A protein surface that sets acidic side chains beside exposed hydrophobic ones asks two things of a binder: it must cover the nonpolar groups, and it must leave the charges either paired or in contact with water. The target here, a cation transporter from unclassified Lachnospiraceae, poses this problem to a nanobody (VHH).

Target sequence: MKKTFILEDLDCAHCAQKIEDKVASFDGVSNCKVTFLTQKLVYDVEDDKDKEVEEKMRKFVKETEPDVTVKKA

Starting nanobody: QVQLVESGGGLVQPGRSLRLSCAASGYTVSEHNMAWYRQAPGKQRELVASIFRRGSTAYADSVKGRFTISRDNGKNTVYLQMNSLKPEDTAVYYCNVLHTSYWGQGTQVTVSS

Modelled complex:
Amino acid sequence: MKKTFILEDLDCAHCAQKIEDKVASFDGVSNCKVTFLTQKLVYDVEDDKDKEVEEKMRKFVKETEPDVTVKKA
Amino acid sequence: QVQLVESGGGLVQPGRSLRLSCAASGYTVSEHNMAWYRQAPGKQRELVASIFRRGSTAYADSVKGRFTISRDNGKNTVYLQMNSLKPEDTAVYYCNVLHTSYWGQGTQVTVSS
């Protein structure tokens, strides 16, 4: 399934790349892209891993970019 | 009542410059992620430049190095400086809050020899 999130207050391109690389490494994730211009995170995830991946993604963003708020698009 | 009024468009020759203005009332531009979009005839509206709440900026690849988004918080206004204009930049330009669904009339930019 395709997932889209807004990374509100994401304010550097390097930070966008770090989040993209990390989420792309999660088991069951493909086609992961973080676009700095739109502040969007998009990925495809296996249906049975959707919740687990979102929880890991939210945890990583909170730990590394505490000023960023993850919102559903 | 929130209003955004775009201005500064016109007909110019390739290689010239224009500065677009976006005057806001009803909210403070520095408290929002602001953006310029454009729509060419027969195409979907596309995001061109963003200025984020904390001051960083980002650009579409097609305009990077030629366009600069900025804001003047004292005038509650967002600008788009467009240099080295090309015929491909011909479009109606819109200013808005990033990811909104509300659109004004925009301002027409036509780049033609």

All structures and effects described here come from computational prediction, and none has been confirmed by experiment. Residues are numbered sequentially along each chain, without an antibody numbering scheme.

The starting design serves as the current lead. Round 1 makes two changes in its CDR2 loop, F52Y/S56K. Binder Phe52 rests against target Phe36 and Gln39, while Ser56 touches target Asp11 and hydrogen-bonds to its backbone. The variant scores below the lead. It cannot be placed reliably on the target, and this round cannot separate the two changes.

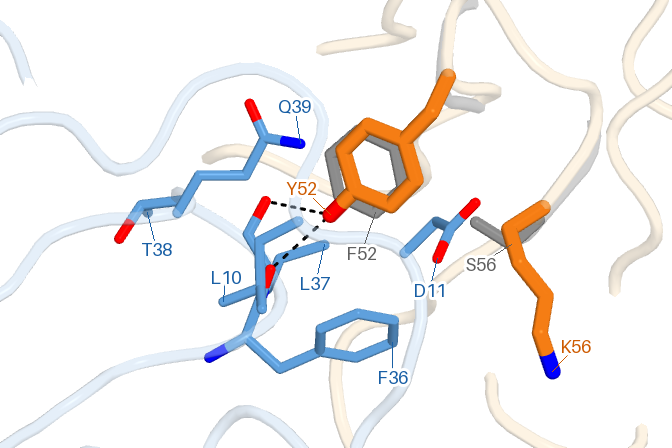
F52Y/S56K near target Asp11, Phe36 and Gln39, with old side chains gray, new ones orange and target residues blue. Only one of the repeated predictions is pictured each time, with dashes for its possible hydrogen bonds; the text goes by what most predictions agree on, which may be fewer bonds.

Round 2 tries S50I, replacing a binder serine that hydrogen-bonds to the backbone of target Leu37. Predicted binding is weaker. The new contacts are uncertain, but isoleucine has no hydroxyl and may be too bulky so close to the target's main chain.

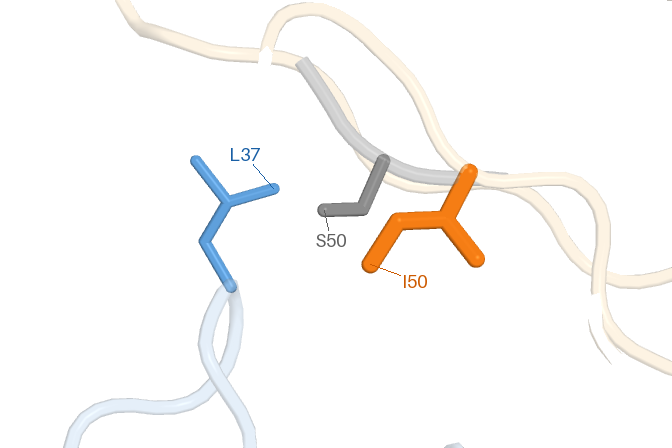
S50I beside target Leu37.

Round 3 combines F52Y/A58M. Both original residues touch target Phe36, with Phe52 also meeting target Gln39 and Ala58 meeting target Leu37. The predicted effect is negative. No dependable arrangement of the complex emerges; both changes add bulk around Phe36, and either could be responsible.

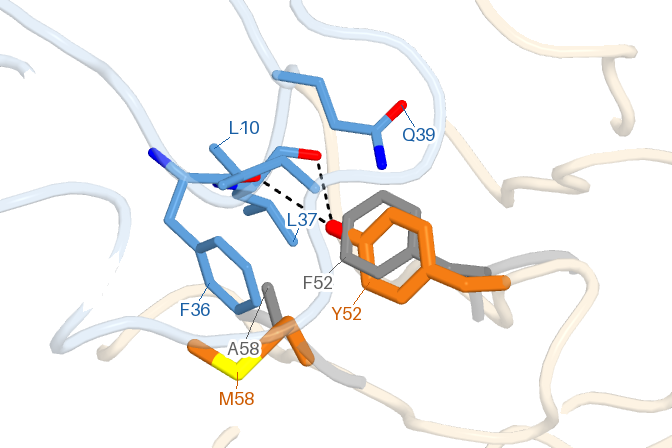
F52Y/A58M with target Leu10, Phe36, Leu37 and Gln39.

In round 4, S56M replaces the serine that lies against target Asp11 and bonds to its backbone. Predicted binding is essentially unchanged, and the lead keeps its serine. Methionine still touches Asp11 without the hydrogen bond, which suggests that nonpolar contact can roughly make up for it.

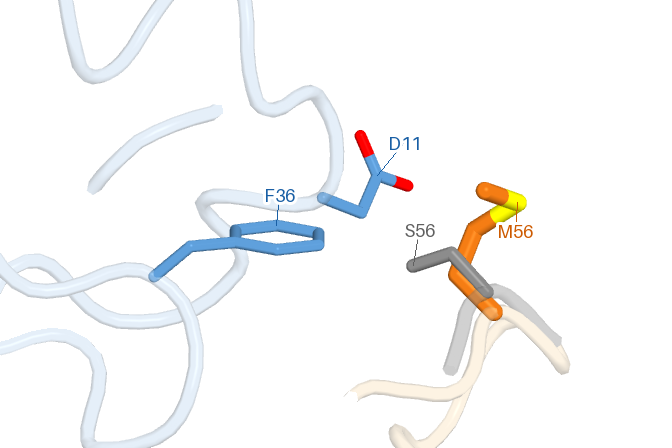
S56M near target Asp11 and Phe36.

Round 5 takes F52Y alone, adding a hydroxyl to the ring that meets target Phe36 and Gln39. The variant is predicted to bind worse. Its position is uncertain, but the hydroxyl may lack room or a polar partner. This change is therefore unfavorable by itself, leaving the separate effects of S56K and A58M unknown.

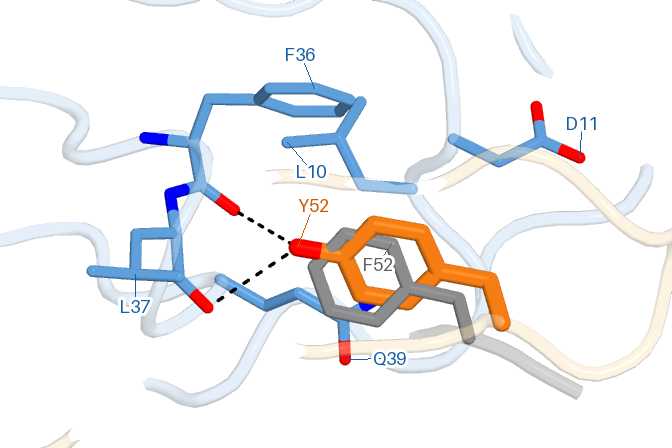
F52Y among target Leu10, Asp11, Phe36, Leu37 and Gln39.

Round 6 makes S50F, again at the serine bonded to the backbone of target Leu37. This design scores below the current lead. The model finds no convincing placement for it, and as with isoleucine, crowding is a plausible cause.

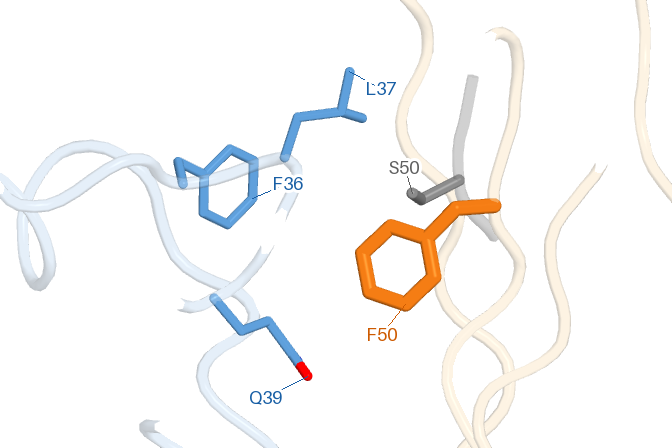
S50F with target Phe36, Leu37 and Gln39.

Round 7 pairs N33G/S50A. Binder Asn33, in CDR1, hydrogen-bonds to target Gln39, and Ser50 to the backbone of target Leu37. The variant is expected to be a stronger binder and becomes the current lead, carrying both changes forward.

Gly33 has no persistent contact with the target, and Ala50 only grazes Leu37. Elsewhere, binder His32 gains a hydrogen bond to target Glu8, and Phe52 reaches target Asp11. Binder His99, in CDR3, now hydrogen-bonds to Gln39 and no longer lies against target Thr38 and Lys40. Smaller side chains may let the surfaces settle together differently, though neither change can be credited alone. The two original hydrogen bonds are evidently dispensable in this combination.

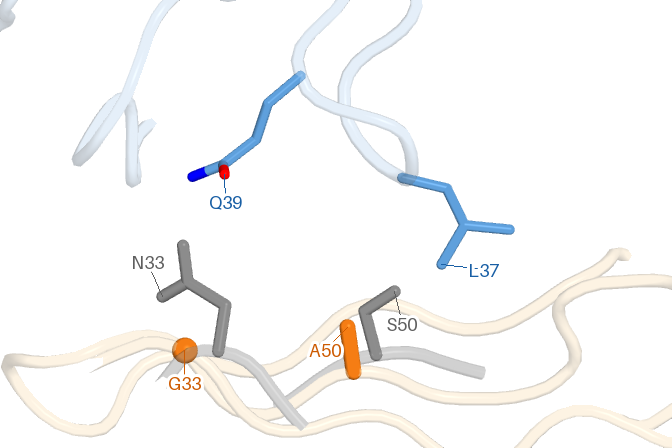
N33G/S50A near target Leu37 and Gln39.

Round 8 introduces A50Y/S56T, where the alanine brushes target Leu37 and the serine bonds to the backbone of target Asp11. Predicted binding is much weaker, and the geometry of the complex is unresolved. Tyrosine would fit the pattern of large residues faring poorly at binder position 50, but a contribution from threonine cannot be excluded.

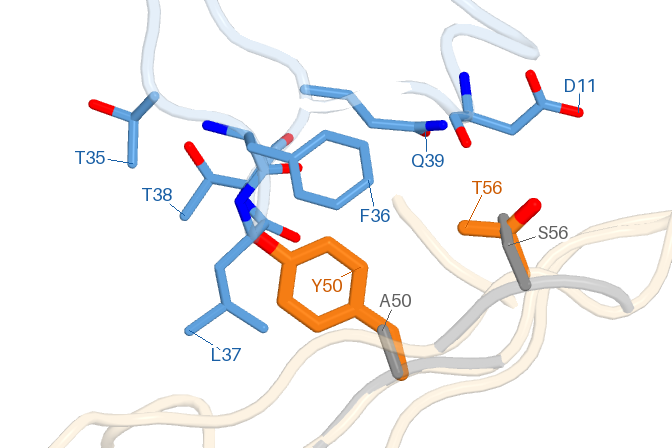
A50Y/S56T laid onto the earlier design's pose, near target Asp11, Phe36, Leu37 and Gln39.

In round 9, R54M replaces a binder arginine that touches target Asp11 and Asp67 and forms a salt bridge with the latter. The variant scores about level with the lead, so arginine stays. Methionine retains contact only with Asp11. Meanwhile binder Phe52 trades Asp11 for target Leu37, and Ser56 gains a hydrogen bond to Asp11. These adjustments may offset the lost ion pair.

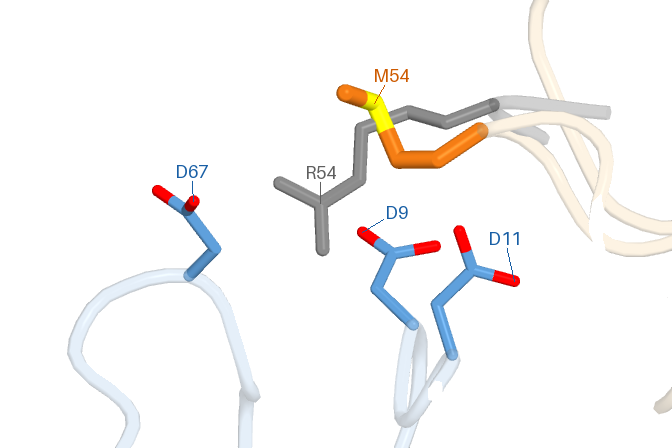
R54M beside target Asp9, Asp11 and Asp67.

Round 10 makes F52L, exchanging the ring that contacts target Asp11, Phe36 and Gln39 for a branched aliphatic group. The predicted effect is strongly negative. No trustworthy contacts can be assigned, but hydrophobicity alone seems insufficient: leucine probably cannot reproduce the broad, flat face of phenylalanine.

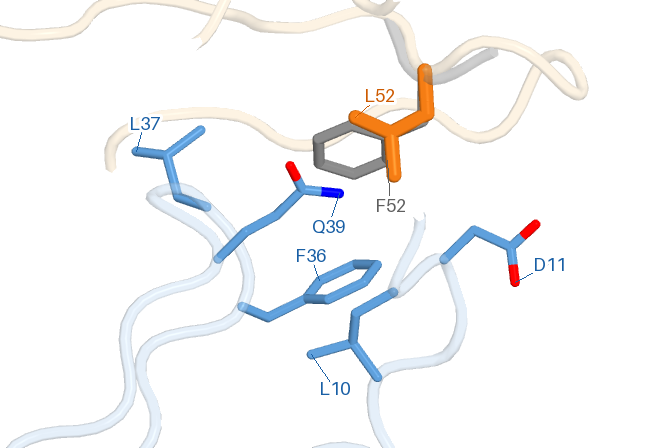
F52L superimposed on the earlier design's pose, with target Asp11, Phe36, Leu37 and Gln39.

Round 11 tries R54N at the arginine that spans target Asp11 and Asp67. The variant is predicted to bind far worse, with no well-defined docking. Since neutral methionine is tolerated, loss of charge is unlikely to be the whole explanation. Asparagine also gives up the long, flexible chain with which both arginine and methionine can lie along Asp11.

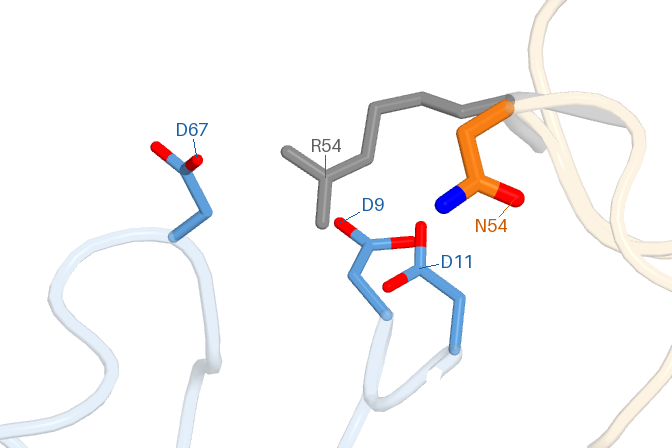
R54N laid onto the earlier design's pose, beside target Asp9, Asp11 and Asp67.

Round 12 makes S56V, removing the hydroxyl from the serine that hydrogen-bonds to the backbone of target Asp11. Predicted binding is much stronger, and Val56 joins Gly33 and Ala50 in the current lead.

Valine sits against Asp11 with no hydrogen bond. Methionine makes the same contact without benefit, so shape may matter: a compact, beta-branched side chain has little freedom to lose on binding. The comparison is imperfect, because methionine appears only in the starting background, and the contacts alone do not explain so large a gain.

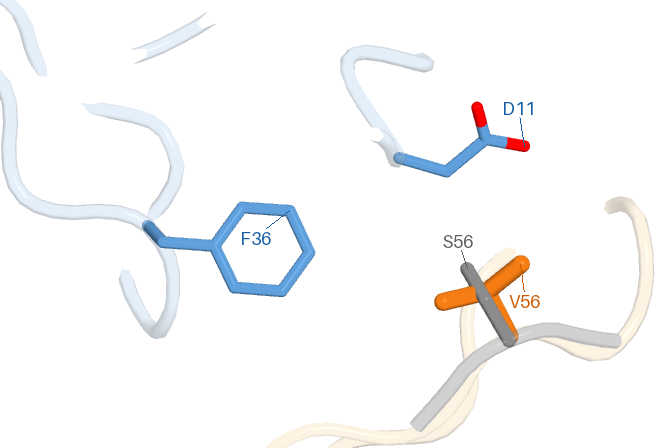
S56V near target Asp11 and Phe36.

In round 13, A58Y puts an aromatic ring where the binder's methyl group meets target Phe36 and Leu37. The design scores far below the lead. Its binding mode is uncertain; alanine probably already fills the available space, so that tyrosine would hold the surfaces apart.

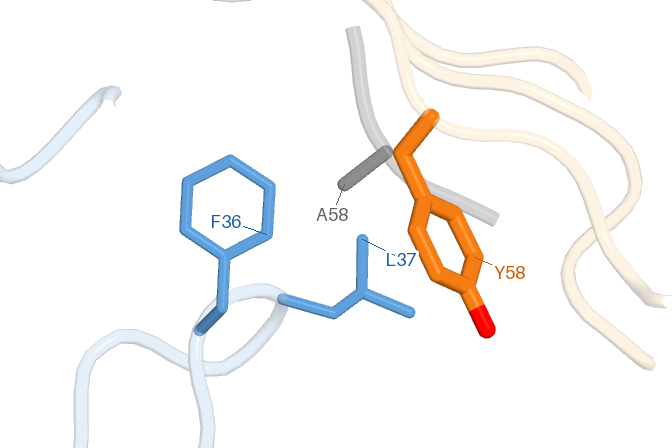
A58Y beside target Phe36 and Leu37.

Round 14 tries F52W at the phenylalanine lying among target Asp11, Phe36 and Gln39. The variant is expected to be a much weaker binder, and the model cannot settle on its orientation. With tyrosine, leucine and tryptophan all unfavorable, this position appears to select for the particular size and shape of a plain phenyl ring.

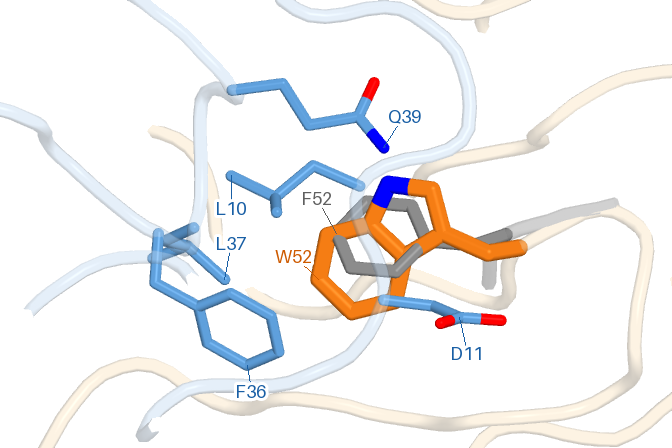
F52W among target Leu10, Asp11, Phe36, Leu37 and Gln39.

Round 15 combines F52W/R53H, altering the same ring along with binder Arg53, which touches target Asp9 and forms a salt bridge with it. Predicted binding is far weaker than the lead's, and no reliable interface is found. Tryptophan alone causes a large loss, so little can be concluded about the histidine.

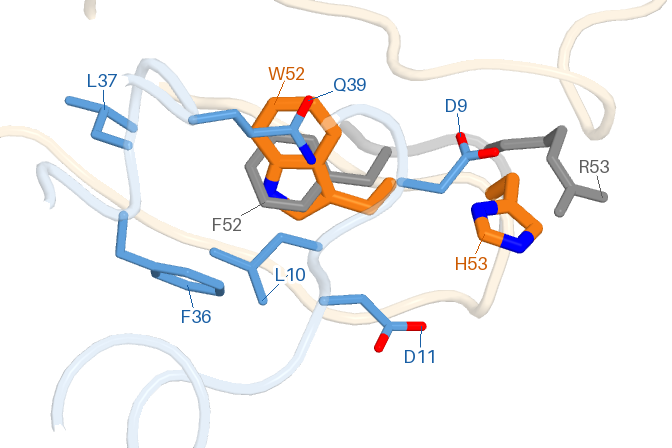
F52W/R53H with target Asp9, Asp11, Phe36 and Gln39.

Round 16 makes H32S in CDR1, replacing the histidine that hydrogen-bonds to target Glu8. The predicted effect is positive, and the change is carried into the current lead. Ser32 makes no lasting contact with the target, so the contacts do not explain the gain. One possibility is that the histidine's bond does not repay the cost of desolvating and ordering its ring.

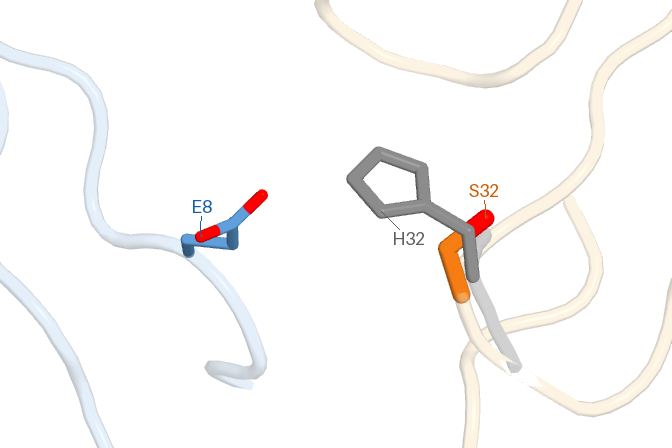
H32S near target Glu8.

Round 17 makes H99T in CDR3, replacing the histidine that leans on target Ile6 and hydrogen-bonds to target Gln39. The variant scores far below the lead and is set aside. Its contacts cannot be assigned with confidence, but threonine is probably too short to serve both partners as the imidazole ring does.

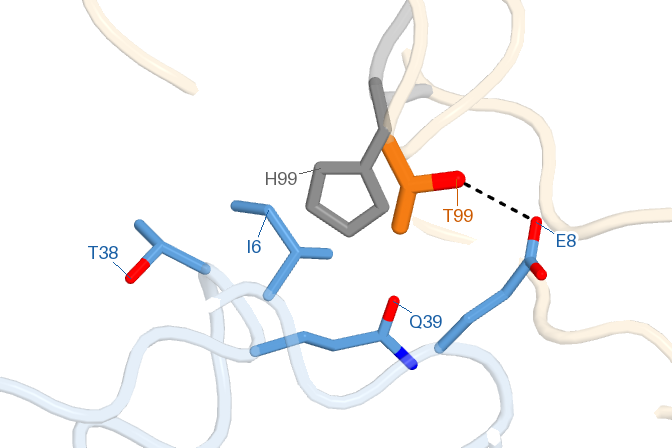
H99T with target Ile6, Glu8, Thr38 and Gln39.

The best design overall is the lead from round 16, carrying N33G/S50A, S56V and H32S. It is predicted to bind far better than the starting nanobody, and its interface is modelled with confidence.

Final sequence: QVQLVESGGGLVQPGRSLRLSCAASGYTVSESGMAWYRQAPGKQRELVAAIFRRGVTAYADSVKGRFTISRDNGKNTVYLQMNSLKPEDTAVYYCNVLHTSYWGQGTQVTVSS

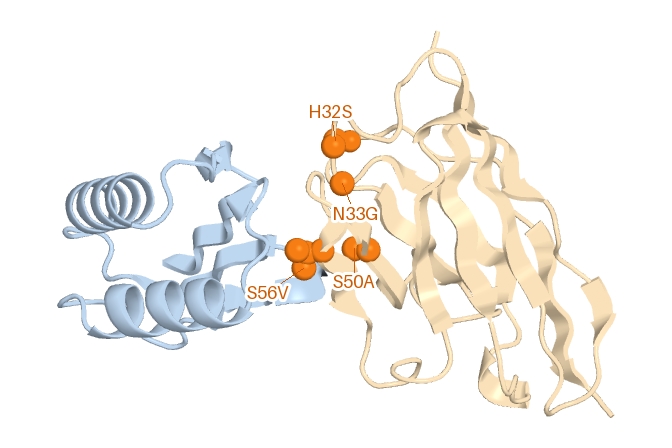
The whole final complex, with the target pale blue, the binder pale orange and side chains that differ from the start as orange spheres.

The predictions favor a binder that covers the target's helical patch of Phe36, Leu37 and Thr38 with closely fitted nonpolar groups. Binder Phe52 is central, touching Phe36 as well as target Asp11 and Gln39, and none of the replacements tried matches it. Binder Ala58 meets Phe36 and Leu37, while framework Leu47, which is never varied, covers Leu37 and Thr38. Histidine is favored at binder position 99, where it links target Ile6 and Gln39.

Along the target's acidic edge, the predictions favor compact valine at binder position 56, against Asp11, and a long side chain at position 54. Arg54 pairs with target Asp11 and Asp67 in the final model, although methionine does about as well in an earlier lead. Binder Arg53 pairs with target Asp9, but its contribution is never isolated.

Small residues are favored at binder positions 32, 33 and 50, the latter two judged only as a pair, even at the cost of modelled hydrogen bonds. The changes to avoid are added bulk at 50 or 58, departures from phenylalanine at 52, and short polar replacements at 54 or 99.